Interviewer: The target is lysozyme, with this sequence: MKKIIKKINQNLDFYKIFKPQLSPKKMLELGVFGGSYFGTNIKEFPKSWFENAKISKSFDVNVNRFRTKAGLSREHWIEKGWIFKEDPLGWFQWYCRFYNGRRIAHIDEIQIKRWKNFRRHVTAIEKNCEKGDLGCRRRQRQAILQWAYNPFI

The starting design is a 90-residue minibinder: NPFTEDERDQLRQIRITFQYLMAKLRALLAHVRSEGADEEDIQEVLQMMRDLRKDAQADVAEVFRAHRRAVGQGGRAASASEADAVLDAQ

Folding the sequences together gives this model.
Amino acid sequence: MKKIIKKINQNLDFYKIFKPQLSPKKMLELGVFGGSYFGTNIKEFPKSWFENAKISKSFDVNVNRFRTKAGLSREHWIEKGWIFKEDPLGWFQWYCRFYNGRRIAHIDEIQIKRWKNFRRHVTAIEKNCEKGDLGCRRRQRQAILQWAYNPFI
Amino acid sequence: NPFTEDERDQLRQIRITFQYLMAKLRALLAHVRSEGADEEDIQEVLQMMRDLRKDAQADVAEVFRAHRRAVGQGGRAASASEADAVLDAQ
């Protein structure tokens, strides 16, 4: 009885933590993942997300808002066992599905903790760049953008 | 002064999470009652439901406050009635 109550309390707590700063639509409009994250498989999500999205047939670094490659490859994530079968394309696929209304508490907890831990890169930009100097730490700014943090800090 | 798309999306996210978690708490409440749990356990689950609603109301209130600031109407938060309309919508 008390174990079940504690488990649900833990679920309540981690959903409070997740405060993404950018919608999937806005991330796609700004330019993420070289424009080729979903490939041709975009039917799952609202068409409106893609009306002004920056899209490419294959990875194009010039589509990215900061004109740089960021983060570790999907292959590296697979090697480390970080990919769930529910979201084989990675964290951004999970975020899109979550934003679209899907809730799977045990997956959401892990993906939200990963998002929270990525905040260290936001802090690094804040500590080492003058506010508004968007040329400072462009690779890191592209990385936090791809994790739904505001990169224009 | 209508809500922006971003503000409507934030409210929708708050509602979806609230309704998902409240459904889990309602199921828990039914379960603990069916197991003959003592009144203390029942009251703990009821308190969790009240706290969930209060926390969700605060999240809605912050979206309203930010909206009203942005449109020049001060930082007035949503009333409990306004927040519940968002949370309980289908």
């Amino acid at each position: 009885m008390k174990k079940i109550i504690k488990k649900i309390n833990q679920n309540l707590d981690f959903y409070k933590i997740f405060k993404p700063q950018l919608s999937p639509k806005k991330m796609l409009e700004l330019g993420v993942f070289g424009g080729s994250y979903f490939g041709t498989n975009i039917k799952e999500f609202p068409k409106s997300w893609f009306e002004n999205a920056k899209i490419s047939k294959s990875f194009d670094v010039n589509v990215n808002r900061f004109r740089t490659k960021a983060g570790l490859s999907r292959e590296h994530w697979i090697e480390k066992g970080w990919i769930f079968k529910e979201d084989p394309l990675g964290w951004f696929q999970w975020y899109c599905r979550f934003y679209n209304g899907r809730r799977i508490a045990h997956i959401d907890e892990i993906q939200i903790k990963r998002w929270k831990n990525f905040r260290r890169h936001v802090t690094a930009i804040e500590k080492n760049c003058e506010k508004g100097d968007l040329g400072c730490r462009r690779r890191q700014r592209q990385a936090i953008l791809q994790w739904a943090y505001n990169p224009f800090i | 002064n209508p809500f922006t798309e971003d503000e409507r999306d934030q409210l929708r996210q708050i509602r979806i999470t609230f309704q998902y978690l409240m459904a889990k708490l309602r199921a828990l409440l039914a379960h603990v009652r069916s197991e003959g749990a003592d009144e203390e356990d029942i009251q703990e689950v009821l308190q969790m439901m009240r706290d969930l609603r209060k926390d969700a109301q605060a999240d809605v209130a912050e979206v309203f406050r930010a909206h009203r600031r942005a449109v020049g109407q001060g930082g007035r938060a949503a009333s409990a009635s306004e927040a519940d309309a968002v949370l309980d919508a289908q």

How does it sit?

Designer: Binder helix 1 runs from target Y99 and R103, past Y15, to the nonpolar L12, I8, I5, I4 and M1. Helix 2 shares that nonpolar strip and offers acids to target K16 and K19. All structures and outcomes here are computed predictions, plausible but unconfirmed by measurement.

Interviewer: Binder E5 forms a salt bridge with target K25, while Y20 lies against target Y15 and R103 and hydrogen-bonds to the A105 backbone. What does E5R/Y20V do?

Designer: Predicted affinity decreases. Arginine puts positive charge near target K25, and valine reaches only R103. Either replacement could be responsible.

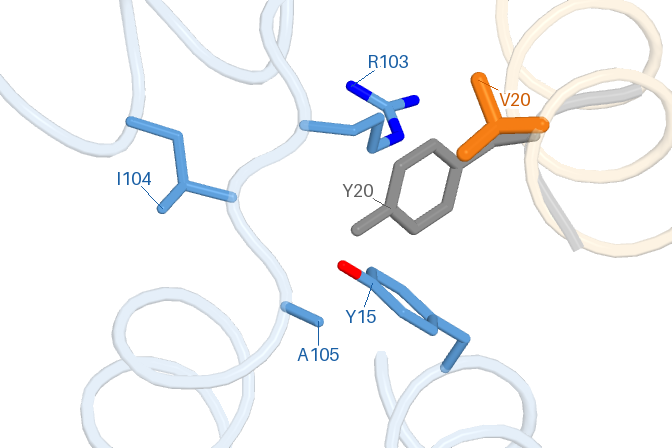
Binder Y20V near target Y15, R103 and A105, with the old side chain gray, the new one orange and target residues blue. Dashes in these pictures mark polar contacts in a single prediction; the text goes by what most predictions agree on, which may be fewer bonds.

Interviewer: And E5L alone, placing leucine opposite target K25?

Designer: That design ranks far lower, with no reliable pose. Losing the charge may matter, but there are no contacts to establish the cause.

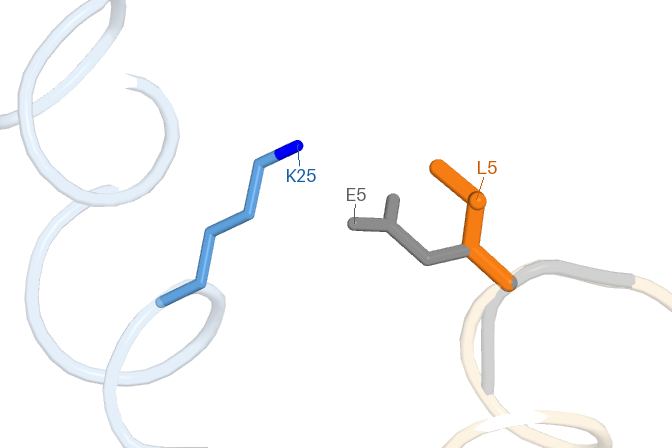
Binder E5L beside target K25, laid onto the earlier pose.

Interviewer: Binder I16 rests on target G101 and R103. How does I16N fare?

Designer: Predicted affinity is about the same. Asparagine keeps only target G101, while binder Q13 gains a backbone hydrogen bond to R103, perhaps compensating.

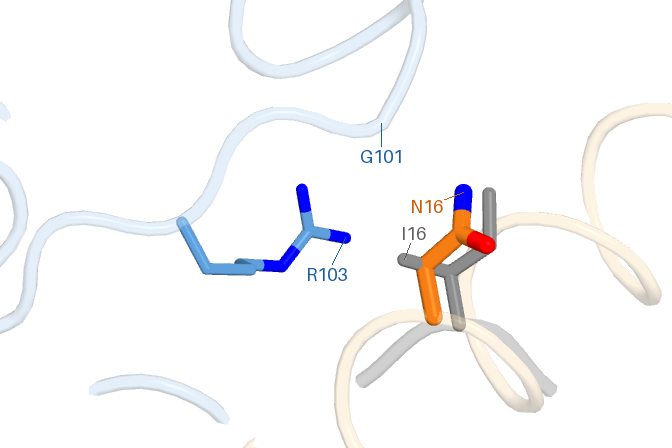
Binder I16N with target G101 and R103.

Interviewer: What about L25M/E35Q, where the leucine touches target I8 and the glutamate target M1?

Designer: The ranking hardly moves. Methionine only grazes target I8 and L12, and glutamine still meets M1, so that charge seems dispensable.

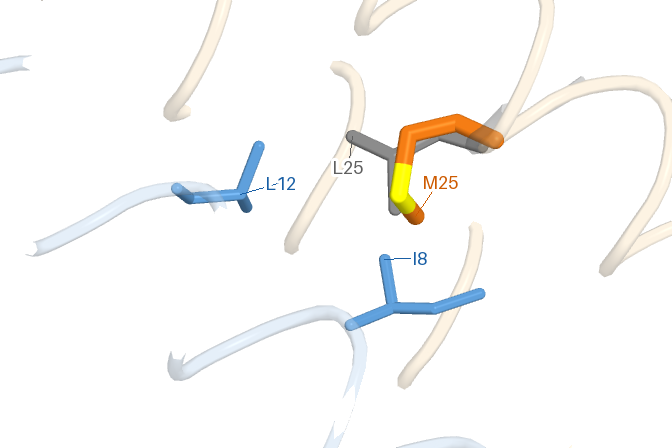
Binder L25M near target I8 and L12.

Interviewer: Binder Q13 leans on target Y99 and hydrogen-bonds to its backbone and to R103. What follows from Q13R?

Designer: Predicted binding holds steady. Arginine stays against target Y99 without either hydrogen bond, suggesting that neither is essential.

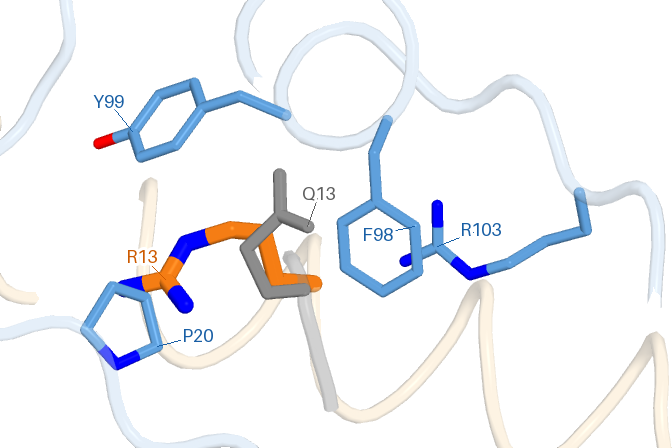
Binder Q13R with target F98, Y99 and R103.

Interviewer: Binder D9 touches and hydrogen-bonds to target Y99, while Q10 has no lasting contact. How does D9N/Q10E compare?

Designer: Predicted affinity increases, making this the running best. Asparagine keeps both interactions with target Y99, and binder E10 stays unengaged. Elsewhere, binder D41 meets target M1 and binder D59 pairs with target K16, while binder E5 loses its salt bridge and L28 some packing. The local contacts don't explain the gain.

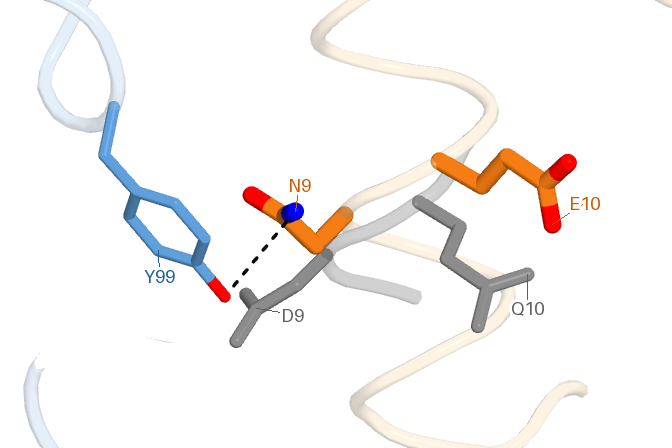
Binder D9N/Q10E near target Y99.

Interviewer: Building on that design, what of M48N? This helix 2 methionine covers target I5 and I8.

Designer: It ranks about level. Asparagine keeps target I5 and hydrogen-bonds to target N9, while binder K24 takes up target I8, possibly offsetting the lost packing.

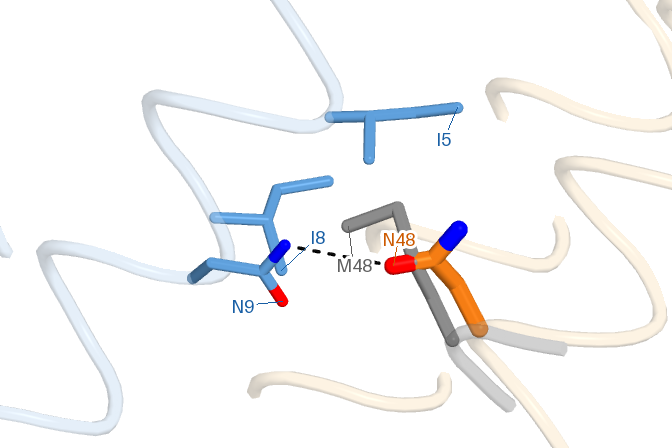
Binder M48N with target I5, I8 and N9.

Interviewer: Binder T17 touches target Y15 and hydrogen-bonds to R103, and binder V32 skims target M1. What about T17D/V32F?

Designer: The pair is computed to be roughly neutral. Aspartate keeps target Y15 and forms a salt bridge with R103. Phenylalanine covers target M1 and I5, while binder D41 leaves M1. Added contacts apparently need not bring a net benefit.

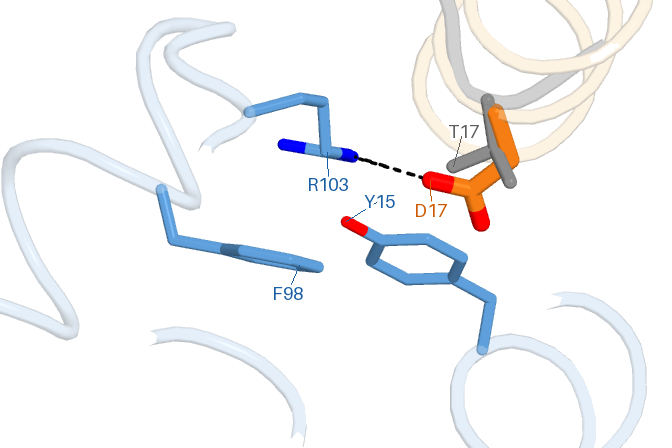
Binder T17D with target Y15, F98 and R103.

Interviewer: N9F puts a ring where the binder's amide hydrogen-bonds to target Y99. What happens?

Designer: It is predicted to diminish binding. Phenylalanine nestles against target W49 and Y99 but cannot make that hydrogen bond, and binder R12 loses its own to the Y99 backbone. The bulk may disturb this polar arrangement.

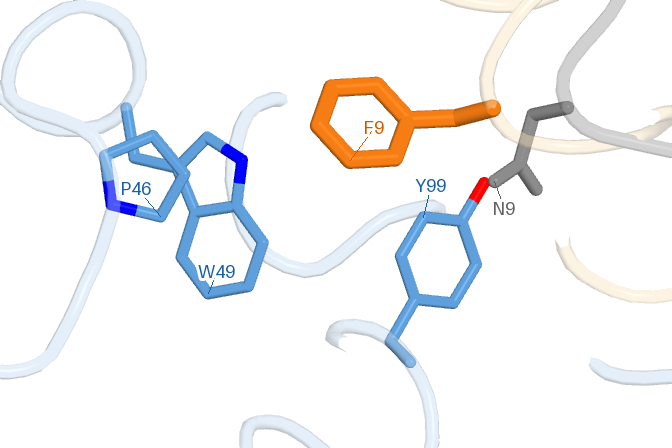
Binder N9F near target P46, W49 and Y99.

Interviewer: Binder Y20 now rests on target R103 and A105, bonding to the latter's backbone, and binder D59 pairs with target K16. And Y20Q/D59E?

Designer: Predicted affinity is much lower, and no dependable pose emerges. I suspect the missing ring more than the longer acid, but their effects aren't separated.

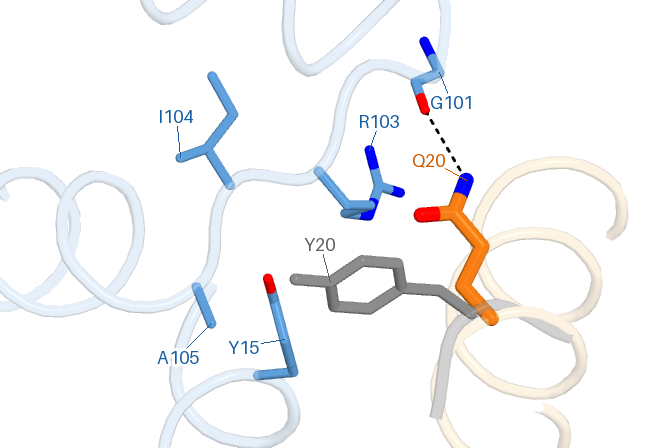
Binder Y20Q with target Y15, R103 and A105.

Interviewer: What if N9D restores the acid against target Y99, leaving binder E10 in place?

Designer: The design ranks lower. Aspartate still touches and hydrogen-bonds to target Y99, but binder D41 and D59 lose target M1 and K16. This isolates a preference for asparagine over aspartate, perhaps because the charge changes how the helices settle.

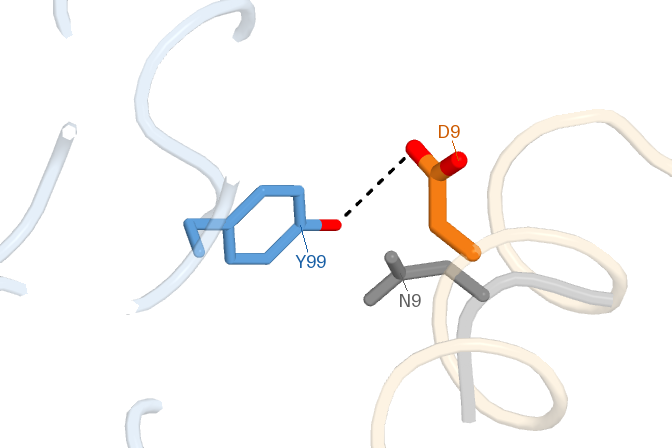
Binder N9D beside target Y99.

Interviewer: On helix 2, binder D55 forms a salt bridge with target K16. Does D55E matter?

Designer: Predicted affinity is essentially unchanged. Glutamate keeps the bridge and lies along the lysine, whose flexibility probably accommodates either length.

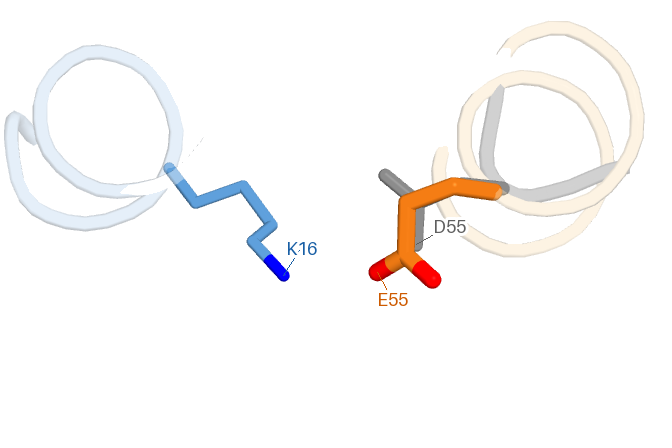
Binder D55E beside target K16.

Interviewer: Y20K/M48F replaces the tyrosine on target R103 and A105 and the methionine on target I5 and I8. How does it fare?

Designer: It is computed to be unfavorable. Phenylalanine retains both isoleucines and adds target N9, whereas lysine keeps R103 but loses A105 and its hydrogen bond. The tyrosine's loss is the likelier cause, though it isn't isolated.

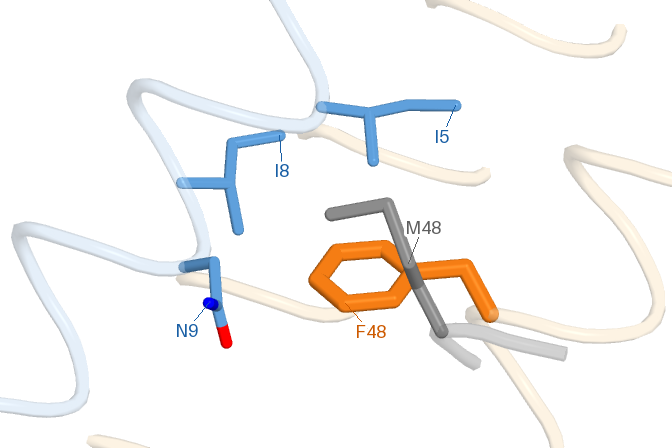
Binder M48F with target I5, I8 and N9.

Interviewer: Binder D41, on helix 2, sits against target M1. What does D41Y do?

Designer: Predicted affinity decreases sharply. The pose shifts, the new tyrosine merely brushes target N11, binder Y20 loses its bond to target A105, and binder L28 leaves target I4. The ring may not fit the earlier arrangement.

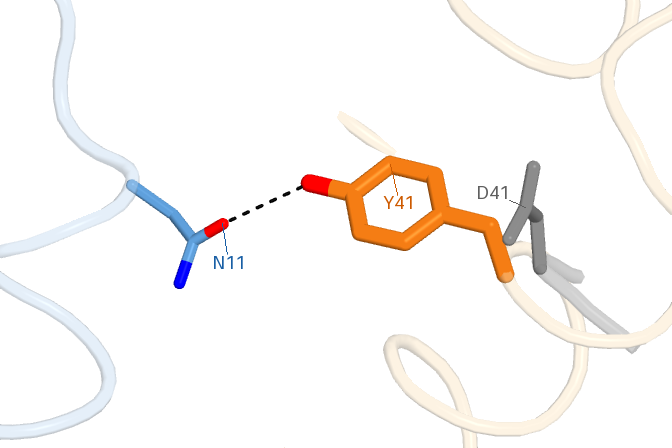
Binder D41Y near target N11, with the old binder laid onto the new pose.

Interviewer: And T17E/Y20W, replacing the threonine on target Y15 and R103 and the tyrosine on target R103 and A105?

Designer: It ranks far lower, without a trustworthy pose. Two larger side chains a helical turn apart might crowd this patch, but no contacts confirm that.

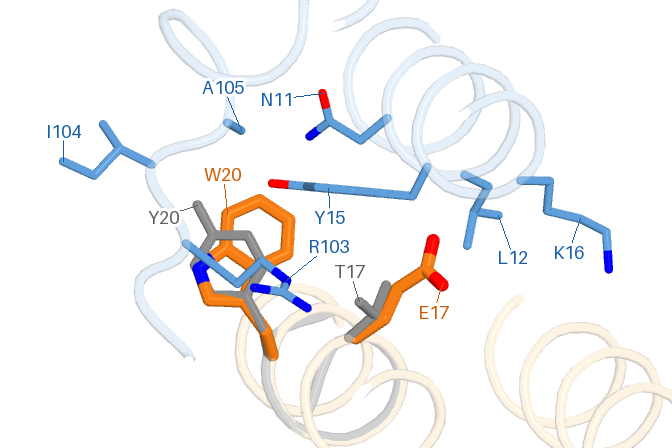
Binder T17E/Y20W laid onto the earlier pose, near target Y15, R103 and A105.

Interviewer: D55N removes the charge paired with target K16. What is the effect?

Designer: There is little change in predicted binding. Asparagine scarcely reaches target K16, and binder D59 loses its bridge too. Binder E5 regains target K25, and binder L28 regains target I5 and I8, which may balance the losses.

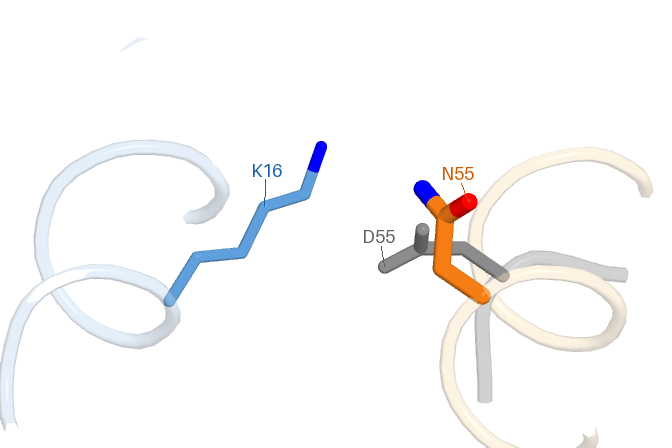
Binder D55N beside target K16.

Interviewer: What about T17G, removing the side chain that touches target Y15 and hydrogen-bonds to R103?

Designer: It is predicted to boost binding and joins D9N/Q10E in the running best. Glycine hardly meets target R103, binder N9 leaves target Y99, and binder Q13 loses its bond to R103. Meanwhile, binder E5, L25 and L28 gain target K25, L12 and I5, respectively. The helix may settle differently, though the contacts offer no clear explanation.

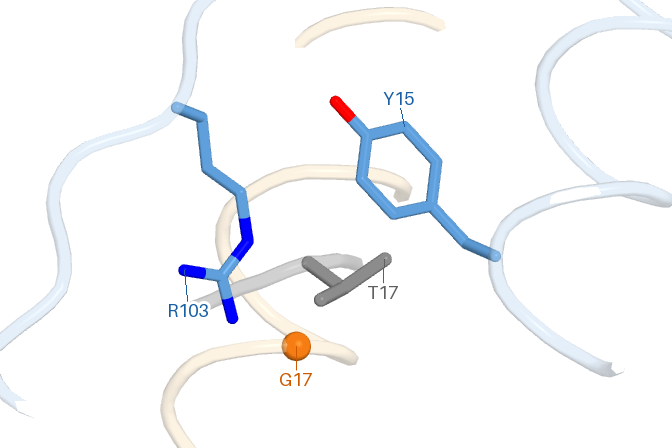
Binder T17G with target Y15 and R103.

Interviewer: From there, G17N/V32A replaces that glycine near target R103 and the valine on target M1. How does it compare?

Designer: Predicted affinity is higher, and both replacements are kept. Asparagine rests on target Y15 and hydrogen-bonds to R103, while alanine still reaches M1. Binder Q13 and I16 also engage target R103, and binder N9 returns to target Y99, although binder E5 loses its bridge. A better fit around R103 is plausible, but neither replacement can take sole credit.

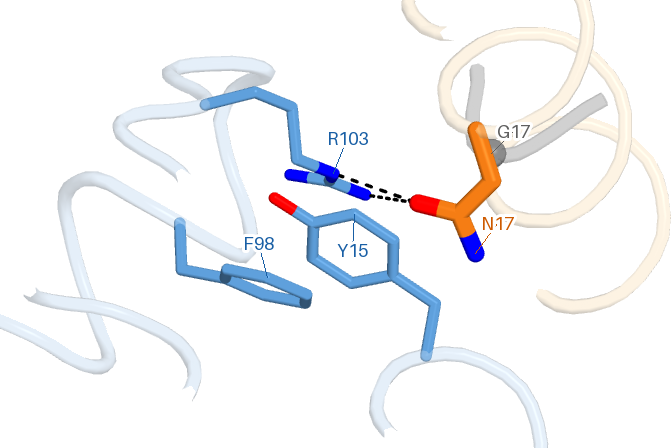
Binder G17N with target Y15, F98 and R103.

Interviewer: Which design is best overall?

Designer: That one, carrying D9N/Q10E/T17N/V32A relative to the start. It ranks far higher than the starting design, with a confidently modelled interface: NPFTEDERNELRQIRINFQYLMAKLRALLAHARSEGADEEDIQEVLQMMRDLRKDAQADVAEVFRAHRRAVGQGGRAASASEADAVLDAQ

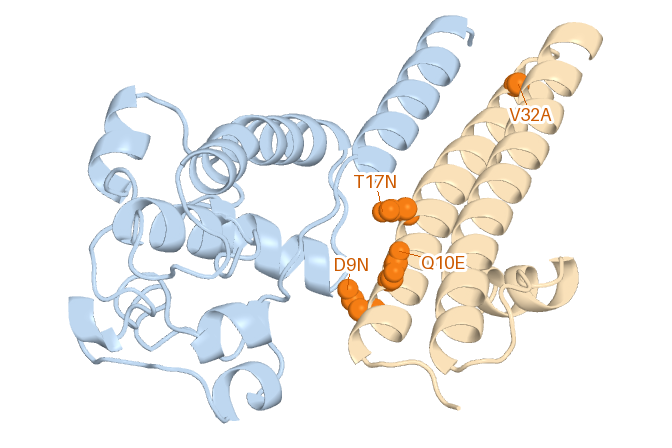
The final complex, with the target pale blue, the binder pale orange and side chains that differ from the start as orange spheres.

Interviewer: So what does this target want from a binder?

Designer: The predictions favor hydrogen-bonding partners around target Y99 and R103, supplied by binder N9, R12, Q13 and N17. At position 9, asparagine outranks aspartate and phenylalanine. Position 17 is less clear-cut, since glycine outranks threonine without its hydrogen bond. They also favor keeping binder Y20 against target Y15, R103 and A105: every design replacing it ranks lower, though each carries a second replacement.

Binder L21, L25, L28, A32, M48 and L52 cover the target's nonpolar strip, with some latitude at 25, 32 and 48. Binder E44 pairs with target K2, and binder D55 and D59 with target K16, although the charge at 55 appears optional. The predictions argue against aromatic rings at binder positions 9 and 41, and against leucine in place of E5, even though that glutamate's salt bridge is absent from the best design.